Researcher: This site mixes exposed hydrophobic side chains with charged and polar groups, so a binder has to cover greasy surface without burying charges unpaired. The target is the ascorbate-specific PTS system EIIA component, and the binder is an antibody Fv, its heavy (HC) and light (LC) chains each numbered sequentially.

Target: MTIKQLLQEANAVQVGIAARDWQQVIAMAARPLVEGGYIQASYPQAVIENTLTHGAYYVFEEGIAIPHARPETGVIRDCFSMVLLSEPVSFDGSDKADIVIMFGARDSNAHIEEGIRAIVTLLEDEETLVRLRQASSVAEVMEIL

Starting design: VH: QVQLQESGPGLVKPSETLSLTCTVSGFSHGPLFSHWVRQAPGKGLEWLGVIDVLGDSLYNTPFTSRLTISVDTSKNQFSLKLSSVTAADTAVYYCARQYFTSLKHWGQGTLVTVSS VL: EIVLTQSPDFQSVTPKEKVTITCRASQSIKNLLHWYQQKPDQSPKLLIKHASTLLSGIPSRFSGSGSGTDFTLTINSLEAEDAATYYCQQEYTIKTTFGQGTKLEIK

Computed backbone of the complex, before any changes:
């Protein structure tokens, strides 16, 4: 299944979101996935712990963040969640990001191939980034994806 | 500016373990993926494997029994160990950093010779 | 495993000549193919990503085309400094592979 299909399945696209800090962004991204049974509450906690331990390794200077943790920390089903922030947020001292895609993958192969690679392939296209930043609704996001 | 530098012994005896470290400097962005690639004298590029910040790794199939790649984010380093080496493992070893989908940053390479 | 086959293996070329190097994938890799230049005693240098996107700072005489299984690197009006070995690489899967290389020498 594609990123678009998994985002639709989990109803996990949020546009125009304001957050006070990066921990709140992770909580907001995780909420539809926890409520939908895609991840356990331990997963977003592991994402926060990884960020504090390793720094914001998943933040790109293009304003993209891909928060994630290891599959065994609480992934039930492969999933994605997208949060488009109204104001960019720094992740523990990183560059600021306004396009946030959290993912969960059930095993290490899906984590690398279907999670991280799918996201970076999608977001390497500058036109896609421009269009996502201009989107004002979930419907507009779905047309871009 | 991102810089990668390979370090380790240039001479390794047959049957022993080849061990290299790549040190990354120059900016704070963590790479999602770090790669090892080698090149035997006069030959082409051979991909060895990849690791992410969280320690998840994938290896080229011929190397799965002999190769270990590890990462230490506190030192901005990732490492390669190749066990049971033979003369066929003599090569220039490169570390490389993936940004999005391509290997944009490469170390300058280090020659490792396997000989008695 | 995705095999990339380059052609030719070696070519002796004259300055100002147009040079074409091909790369054929054993299965469709969409446009997820990259081109690298490696000069003697140097590490590889990324020239083109996604089959056709030229990296900043690379001379405009270099171009790339193709999708699916057949890809081409073109050097329009070759210069002496372009003498090097050229590699294609697929990133369609994380278990990446390289072509065997194409060596260009100047006559």
């Amino acid at each position: 299944m594609t990123i678009k299909q998994l985002l639709q399945e989990a109803n996990a696209v949020q546009v125009g979101i304001a957050a006070r800090d990066w921990q709140q962004v992770i909580a907001m991204a995780a909420r539809p996935l926890v409520e939908g049974g895609y991840i356990q509450a331990s997963y977003p906690q592991a994402v926060i712990e990884n960020t504090l331990t390793h720094g914001a390794y998943y933040v790109f200077e293009e304003g993209i963040a891909i928060p994630h943790a290891r599959p065994e920390t609480g992934v039930i089903r492969d999933c994605f969640s997208m949060v488009l922030l109204s104001e960019p947020v720094s992740f523990d001292g990183s560059d600021k990001a306004d396009i946030v895609i959290m993912f969960g993958a059930r095993d290490s192969n899906a984590h690398i191939e279907e999670g991280i690679r799918a996201i970076v392939t999608l977001l390497e296209d500058e036109e896609t980034l421009v269009r996502l930043r201009q989107a004002s609704s979930v419907a507009e996001v779905m047309e871009i994806l | 500016q991102v810089q990668l530098q390979e370090s380790g012994p240039g001479l390794v005896k047959p049957s022993e373990t080849l061990s290299l470290t790549c040190t990354v400097s120059g900016f704070s962005h963590g790479p999602l993926f770090s790669h090892w690639v080698r090149q035997a004298p006069g030959k082409g590029l051979e991909w060895l494997g990849v690791i992410d910040v969280l320690g998840d790794s994938l290896y080229n199939t011929p190397f799965t029994s002999r190769l270990t790649i590890s990462v230490d984010t506190s030192k901005n380093q990732f490492s390669l160990k190749l066990s049971s080496v033979t003369a066929a493992d003599t090569a220039v070893y490169y570390c490389a950093r993936q940004y999005f989908t391509s290997l944009k940053h490469w170390g300058q390479g280090t020659l490792v010779t396997v000989s008695s | 495993e995705i095999v990339l086959t380059q052609s030719p293996d070696f070519q002796s070329v004259t300055p100002k000549e147009k040079v074409t190097i091909t790369c054929r994938a054993s299965q469709s890799i969409k446009n997820l193919l990259h081109w690298y230049q490696q000069k003697p005693d140097q590490s590889p240098k990324l020239l083109i990503k996604h089959a056709s996107t030229l990296l900043s700072g690379i001379p405009s005489r270099f171009s790339g085309s193709g999708s699916g299984t057949d890809f081409t690197l073109t050097i329009n009006s070759l210069e002496a400094e372009d003498a090097a070995t050229y590699y294609c690489q697929q990133e369609y899967t994380i278990k990446t592979t390289f072509g065997q290389g194409t060596k260009l020498e100047i006559k």

Modeller: Every structure and binding effect discussed here is predicted, not measured.

Researcher: HC Phe33 rests against target Ile112 and Ile116. What does F33L do?

Modeller: It is predicted to be beneficial, and this variant becomes the working design. Leucine keeps the Ile116 contact, while HC His29 and Thr101 gain contacts and LC Glu91 loses its salt bridge to target Arg117. The smaller side chain may let neighbouring loops settle differently.

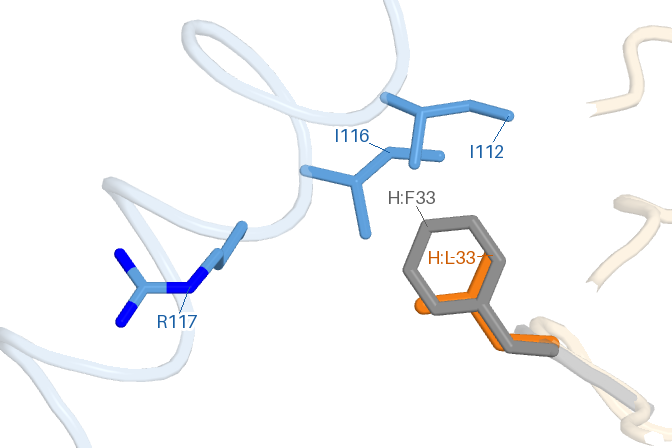
HC F33L near target Ile112, Ile116 and Arg117, with the old side chain gray, the new one orange and target residues blue. The close-ups each come from a single predicted structure, whose polar contacts are dashed; the description keeps to bonds found in a majority of the models.

Researcher: HC Pro31 has no steady target contact. How does P31R fare?

Modeller: This variant is expected to be a stronger binder and is carried forward. Arginine lies against target Tyr57 and hydrogen-bonds to the His54 backbone. Main-chain hydrogen bonds also join HC Arg31 to target Tyr57 and HC Gly30 to target Val59. Removing proline plausibly frees the loop for this pairing.

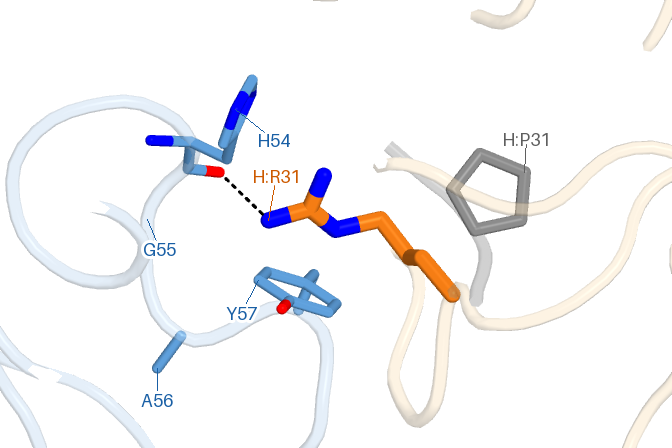
HC P31R beside target His54 through Tyr57.

Researcher: HC Asp52 hydrogen-bonds to target His111, and HC Leu54 contacts target Asn50, Tyr57, Ala69 and Arg70. What about D52I/L54I?

Modeller: The pair is computed to be unfavorable and is dropped. Both isoleucines touch His111, but neither side chain can hydrogen-bond to it. That may be the cost, though the replacements are not separated.

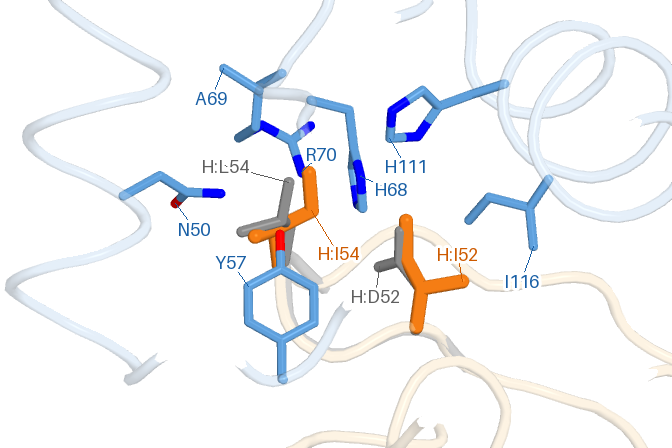
HC D52I/L54I near target Tyr57, Arg70 and His111.

Researcher: HC D52L/D56L changes Asp52 again, along with Asp56, which salt-bridges to target Arg70 and hydrogen-bonds to Ser108. What happens?

Modeller: It is expected to be a far weaker binder and is set aside. HC Leu52 meets target Ile116, and HC Leu56 only grazes Ile112. Both aspartates' polar bonds vanish, as do some contacts in the first HC loop, and these losses probably add up.

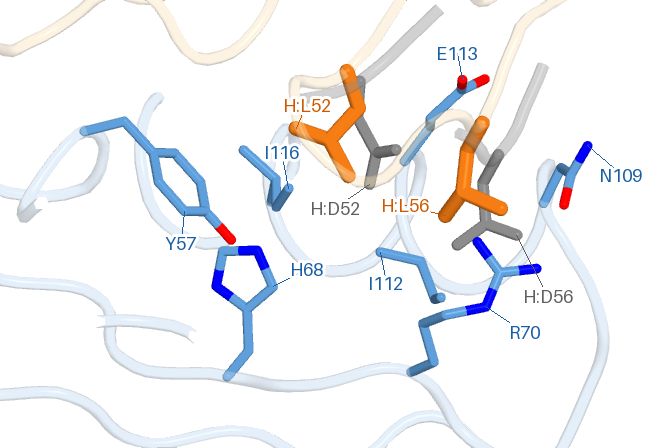
HC D52L/D56L near target Arg70, Ile112 and Ile116.

Researcher: And HC D52Q alone, at that contact with target His111?

Modeller: It is predicted to be neutral, so aspartate stays. Glutamine hydrogen-bonds to target His111 and His68, which suggests that hydrogen bonding matters more here than charge.

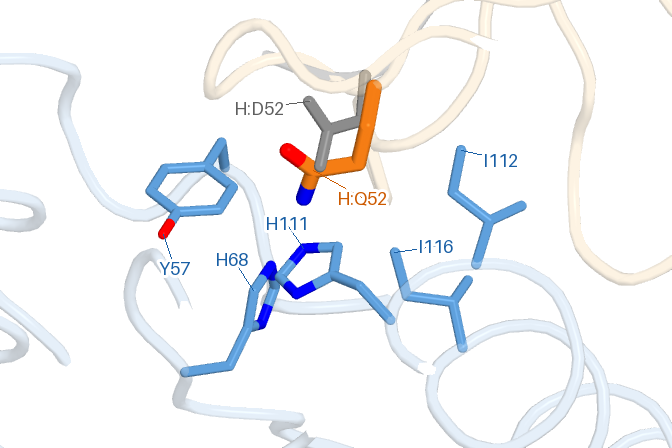
HC D52Q near target His68 and His111.

Researcher: HC Ser57 brushes target Ile112, and LC Thr93 brushes target Glu113 and Arg117. What of HC S57V/LC T93H?

Modeller: Computed binding is about the same, and neither is kept. Both new residues remain at the fringe, probably too loosely engaged to matter.

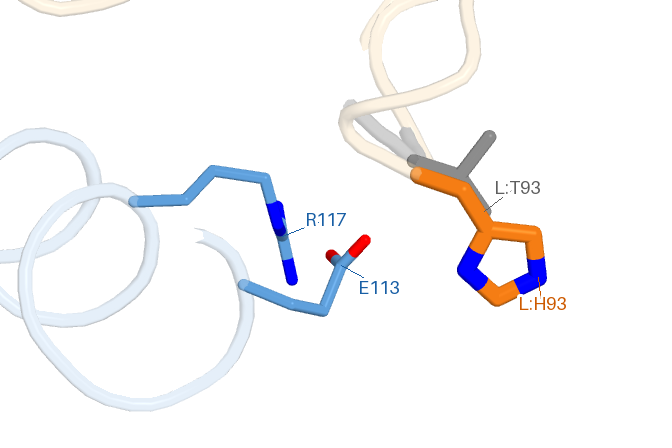
LC T93H beside target Glu113 and Arg117.

Researcher: HC Arg31 engages target His54 and Tyr57, while HC Leu33 now touches target Ile112 and Ile116. How does R31M/L33M compare?

Modeller: It is predicted to be deleterious, so both residues stay. HC Met31 keeps the main-chain bond to Tyr57 but loses the packing there and the His54 bond. HC Met33 retains only Ile116. Either change could be responsible.

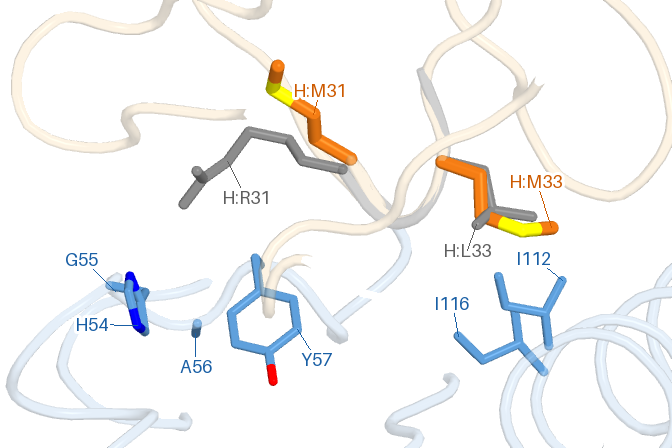
HC R31M/L33M near target His54, Tyr57, Ile112 and Ile116.

Researcher: HC Leu32 nestles among target Tyr57, Tyr58, Phe60 and Ile116, whereas LC Thr93 is peripheral. What does HC L32R/LC T93D give?

Modeller: The variant is computed to be strongly unfavorable and is discarded. The arginine only skims Tyr57, the aspartate hardly meets target Arg117, and other HC contacts are lost. A charge in that hydrophobic cluster is a likely cause, though the LC replacement may contribute.

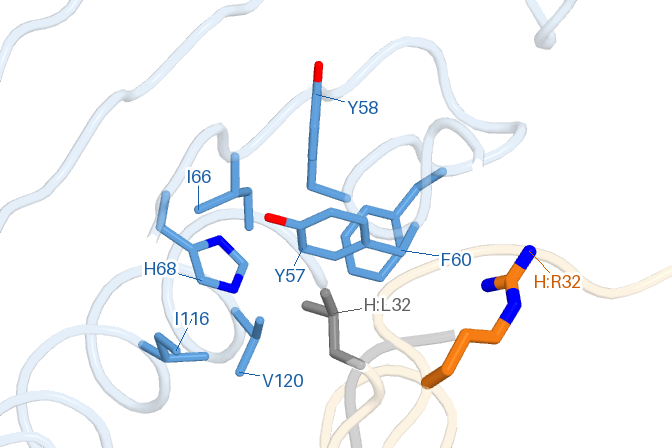
HC L32R near target Tyr57, Tyr58, Phe60 and Ile116.

Researcher: HC Asp56 bonds to target Arg70 and Ser108, and LC Glu91 makes a backbone hydrogen bond with target Arg117. What about HC D56E/LC E91A?

Modeller: Together they are computed to be favorable, and both join the working design. Glutamate preserves the aspartate's bonds and reaches target Pro71, despite approaching the like-charged Glu72. Alanine scarcely touches Arg117. Longer reach might help, as might removing an LC carboxylate that has lost its salt bridge, but neither is isolated.

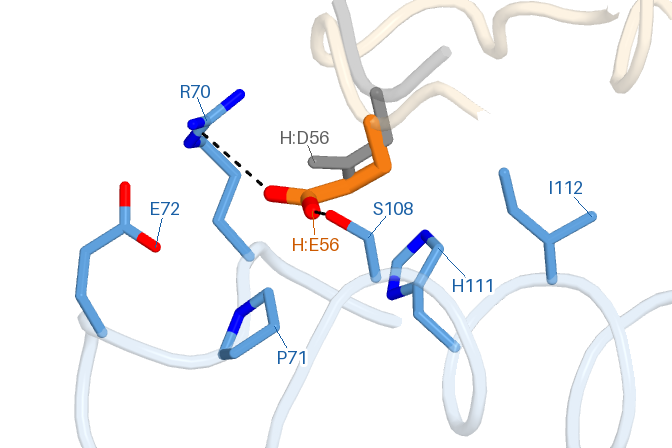
HC D56E near target Arg70, Pro71, Glu72 and Ser108.

Researcher: HC Leu54 and Glu56 both engage target Arg70. What follows from L54F/E56I?

Modeller: It is predicted to be neutral and is not adopted. Phenylalanine adds contacts with target His68 and His111, while isoleucine stays against Ser108, His111 and Ile112 without the salt bridge. Added packing may offset the lost polar bonds.

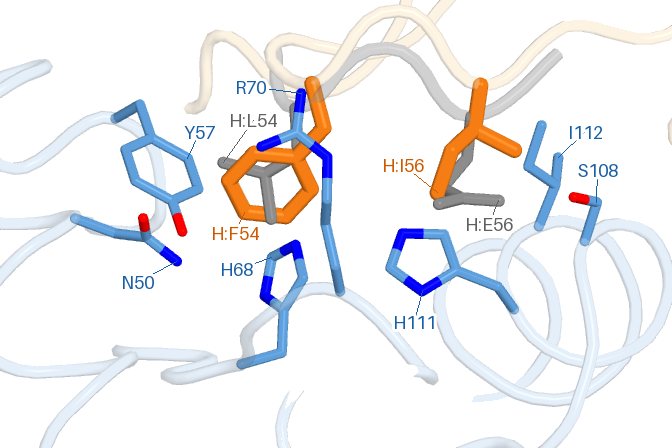
HC L54F/E56I near target His68, Arg70, Ser108 and His111.

Researcher: HC L32R/L58I alters Leu32 in its aromatic cluster and Leu58, which touches target Asn109 and Ile112. What is the result?

Modeller: A weaker binder is expected, so the leucines remain. HC Ile58 keeps the same partners. HC Arg32 hydrogen-bonds to the backbone of target Tyr57 and Tyr58, but packing against Tyr57 is lost. Those bonds may not repay the cost of burying a charge.

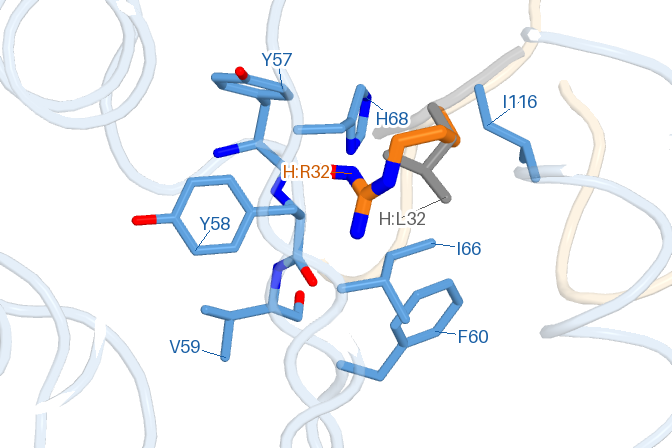
HC L32R beside target Tyr57 through Phe60 and Ile116.

Researcher: HC Tyr99 lies against target Phe60 and hydrogen-bonds to Glu62 and the Glu61 backbone. What if it changes along with HC Leu58, in L58W/Y99R?

Modeller: That is predicted to be deleterious and is left out. Arginine salt-bridges to both glutamates but leaves Phe60, and tryptophan keeps target Asn109 but loses Ile112. Lost hydrophobic contact may outweigh the new charge pairs.

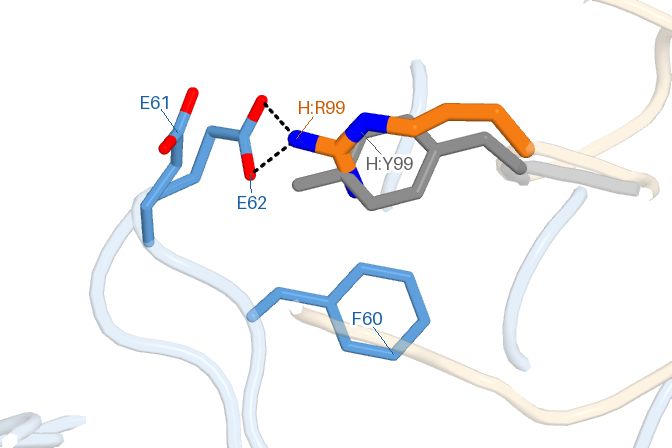
HC Y99R beside target Phe60, Glu61 and Glu62.

Researcher: HC Val53 touches target His54 and Tyr57. How does V53I do?

Modeller: Predicted binding is essentially unchanged, and valine stays. Isoleucine meets the same partners, so its extra carbon apparently adds little.

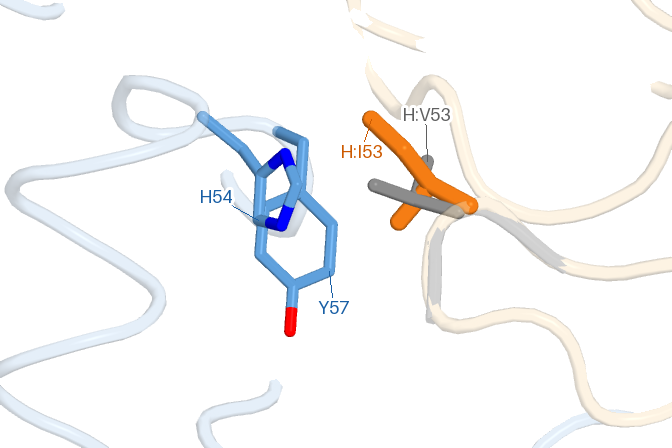
HC V53I beside target His54 and Tyr57.

Researcher: HC Phe100 contacts target Phe60, Glu62, Ile64, Val120, Leu123 and Glu124. What about F100H?

Modeller: This variant is expected to be a weaker binder and is not kept. Histidine gains a hydrogen bond to Glu62 but loses Ile64, Val120 and Leu123. That patch seems to prefer a nonpolar ring.

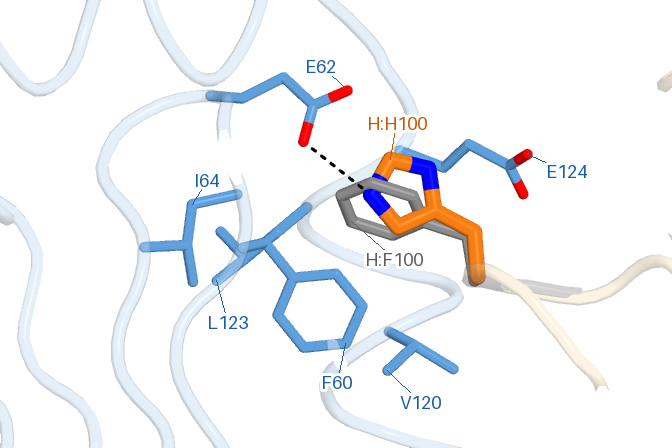
HC F100H near target Glu62, Ile64, Val120 and Leu123.

Researcher: HC Leu54 still sits by target Asn50, Tyr57, Ala69 and Arg70. What does L54N do?

Modeller: It is computed to be neutral, leaving leucine in place. Asparagine hydrogen-bonds to Asn50 and Tyr57, perhaps compensating for reduced packing.

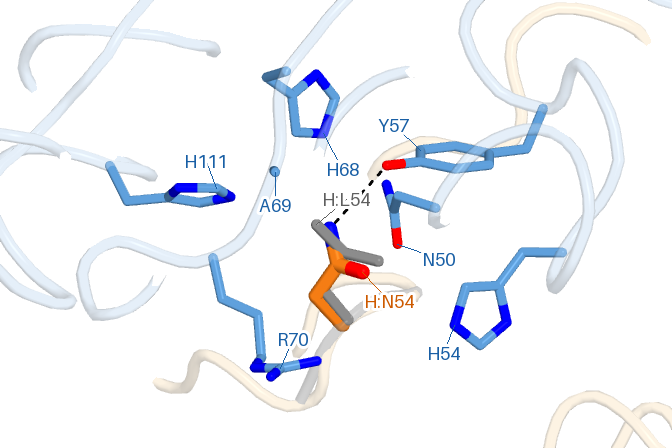
HC L54N near target Asn50, Tyr57 and Arg70.

Researcher: HC Gly30 pairs with the target Val59 backbone, and HC Tyr99 engages target Phe60 through Glu62. How does G30E/Y99R fare?

Modeller: The combination is predicted to be neutral and is not retained. HC Glu30 trades the backbone bond for contact with Phe60, HC Arg99 salt-bridges to Glu62, and HC His29 gains a hydrogen bond to Glu61. These exchanges may balance, so Y99R cannot take sole blame for the L58W/Y99R result.

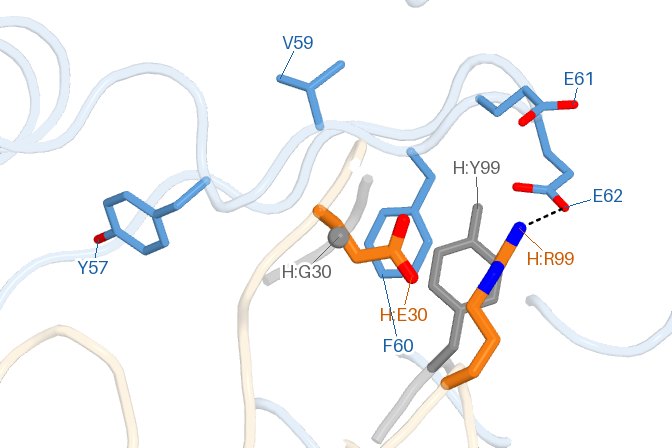
HC G30E/Y99R beside target Val59 through Glu62.

Researcher: Which design comes out best overall?

Modeller: The one carrying HC P31R/F33L/D56E and LC E91A, which is expected to be a far stronger binder than the start, with a confidently modelled interface.

Its sequence: VH: QVQLQESGPGLVKPSETLSLTCTVSGFSHGRLLSHWVRQAPGKGLEWLGVIDVLGESLYNTPFTSRLTISVDTSKNQFSLKLSSVTAADTAVYYCARQYFTSLKHWGQGTLVTVSS VL: EIVLTQSPDFQSVTPKEKVTITCRASQSIKNLLHWYQQKPDQSPKLLIKHASTLLSGIPSRFSGSGSGTDFTLTINSLEAEDAATYYCQQAYTIKTTFGQGTKLEIK

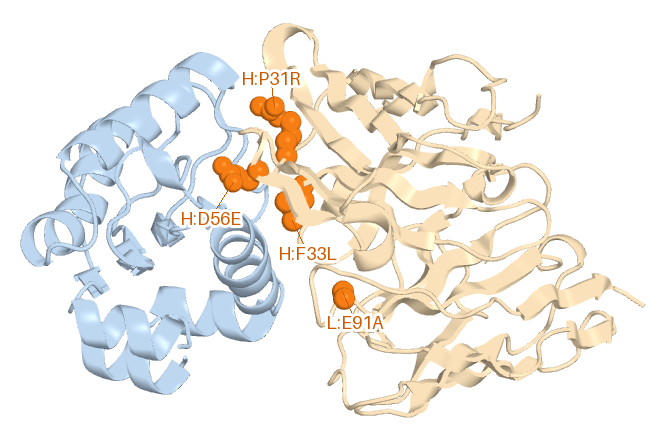
The final complex, with the target pale blue, the binder pale orange and side chains that differ from the start as orange spheres.

Researcher: What does this target want from a binder?

Modeller: The predictions favor hydrophobic anchors: HC Leu32 among target Tyr57, Tyr58, Phe60 and Ile116, and HC Phe100 against target Ile64, Val120 and Leu123. They prefer leucine to phenylalanine at HC position 33, and arginine at HC position 31, where the loop pairs with the target backbone.

Around those anchors, they favor a hydrogen-bonding side chain at HC position 52 for target His111, and HC Glu56 facing target Arg70 in combination with LC Ala91. HC position 54 accepts varied chemistry. HC Thr101, LC Lys49 and LC His50 engage target Glu124, though no variant tests them. The changes to avoid are a polar ring at HC position 100 and, judging only from paired replacements, arginine at HC position 32 or an aliphatic side chain at HC position 52.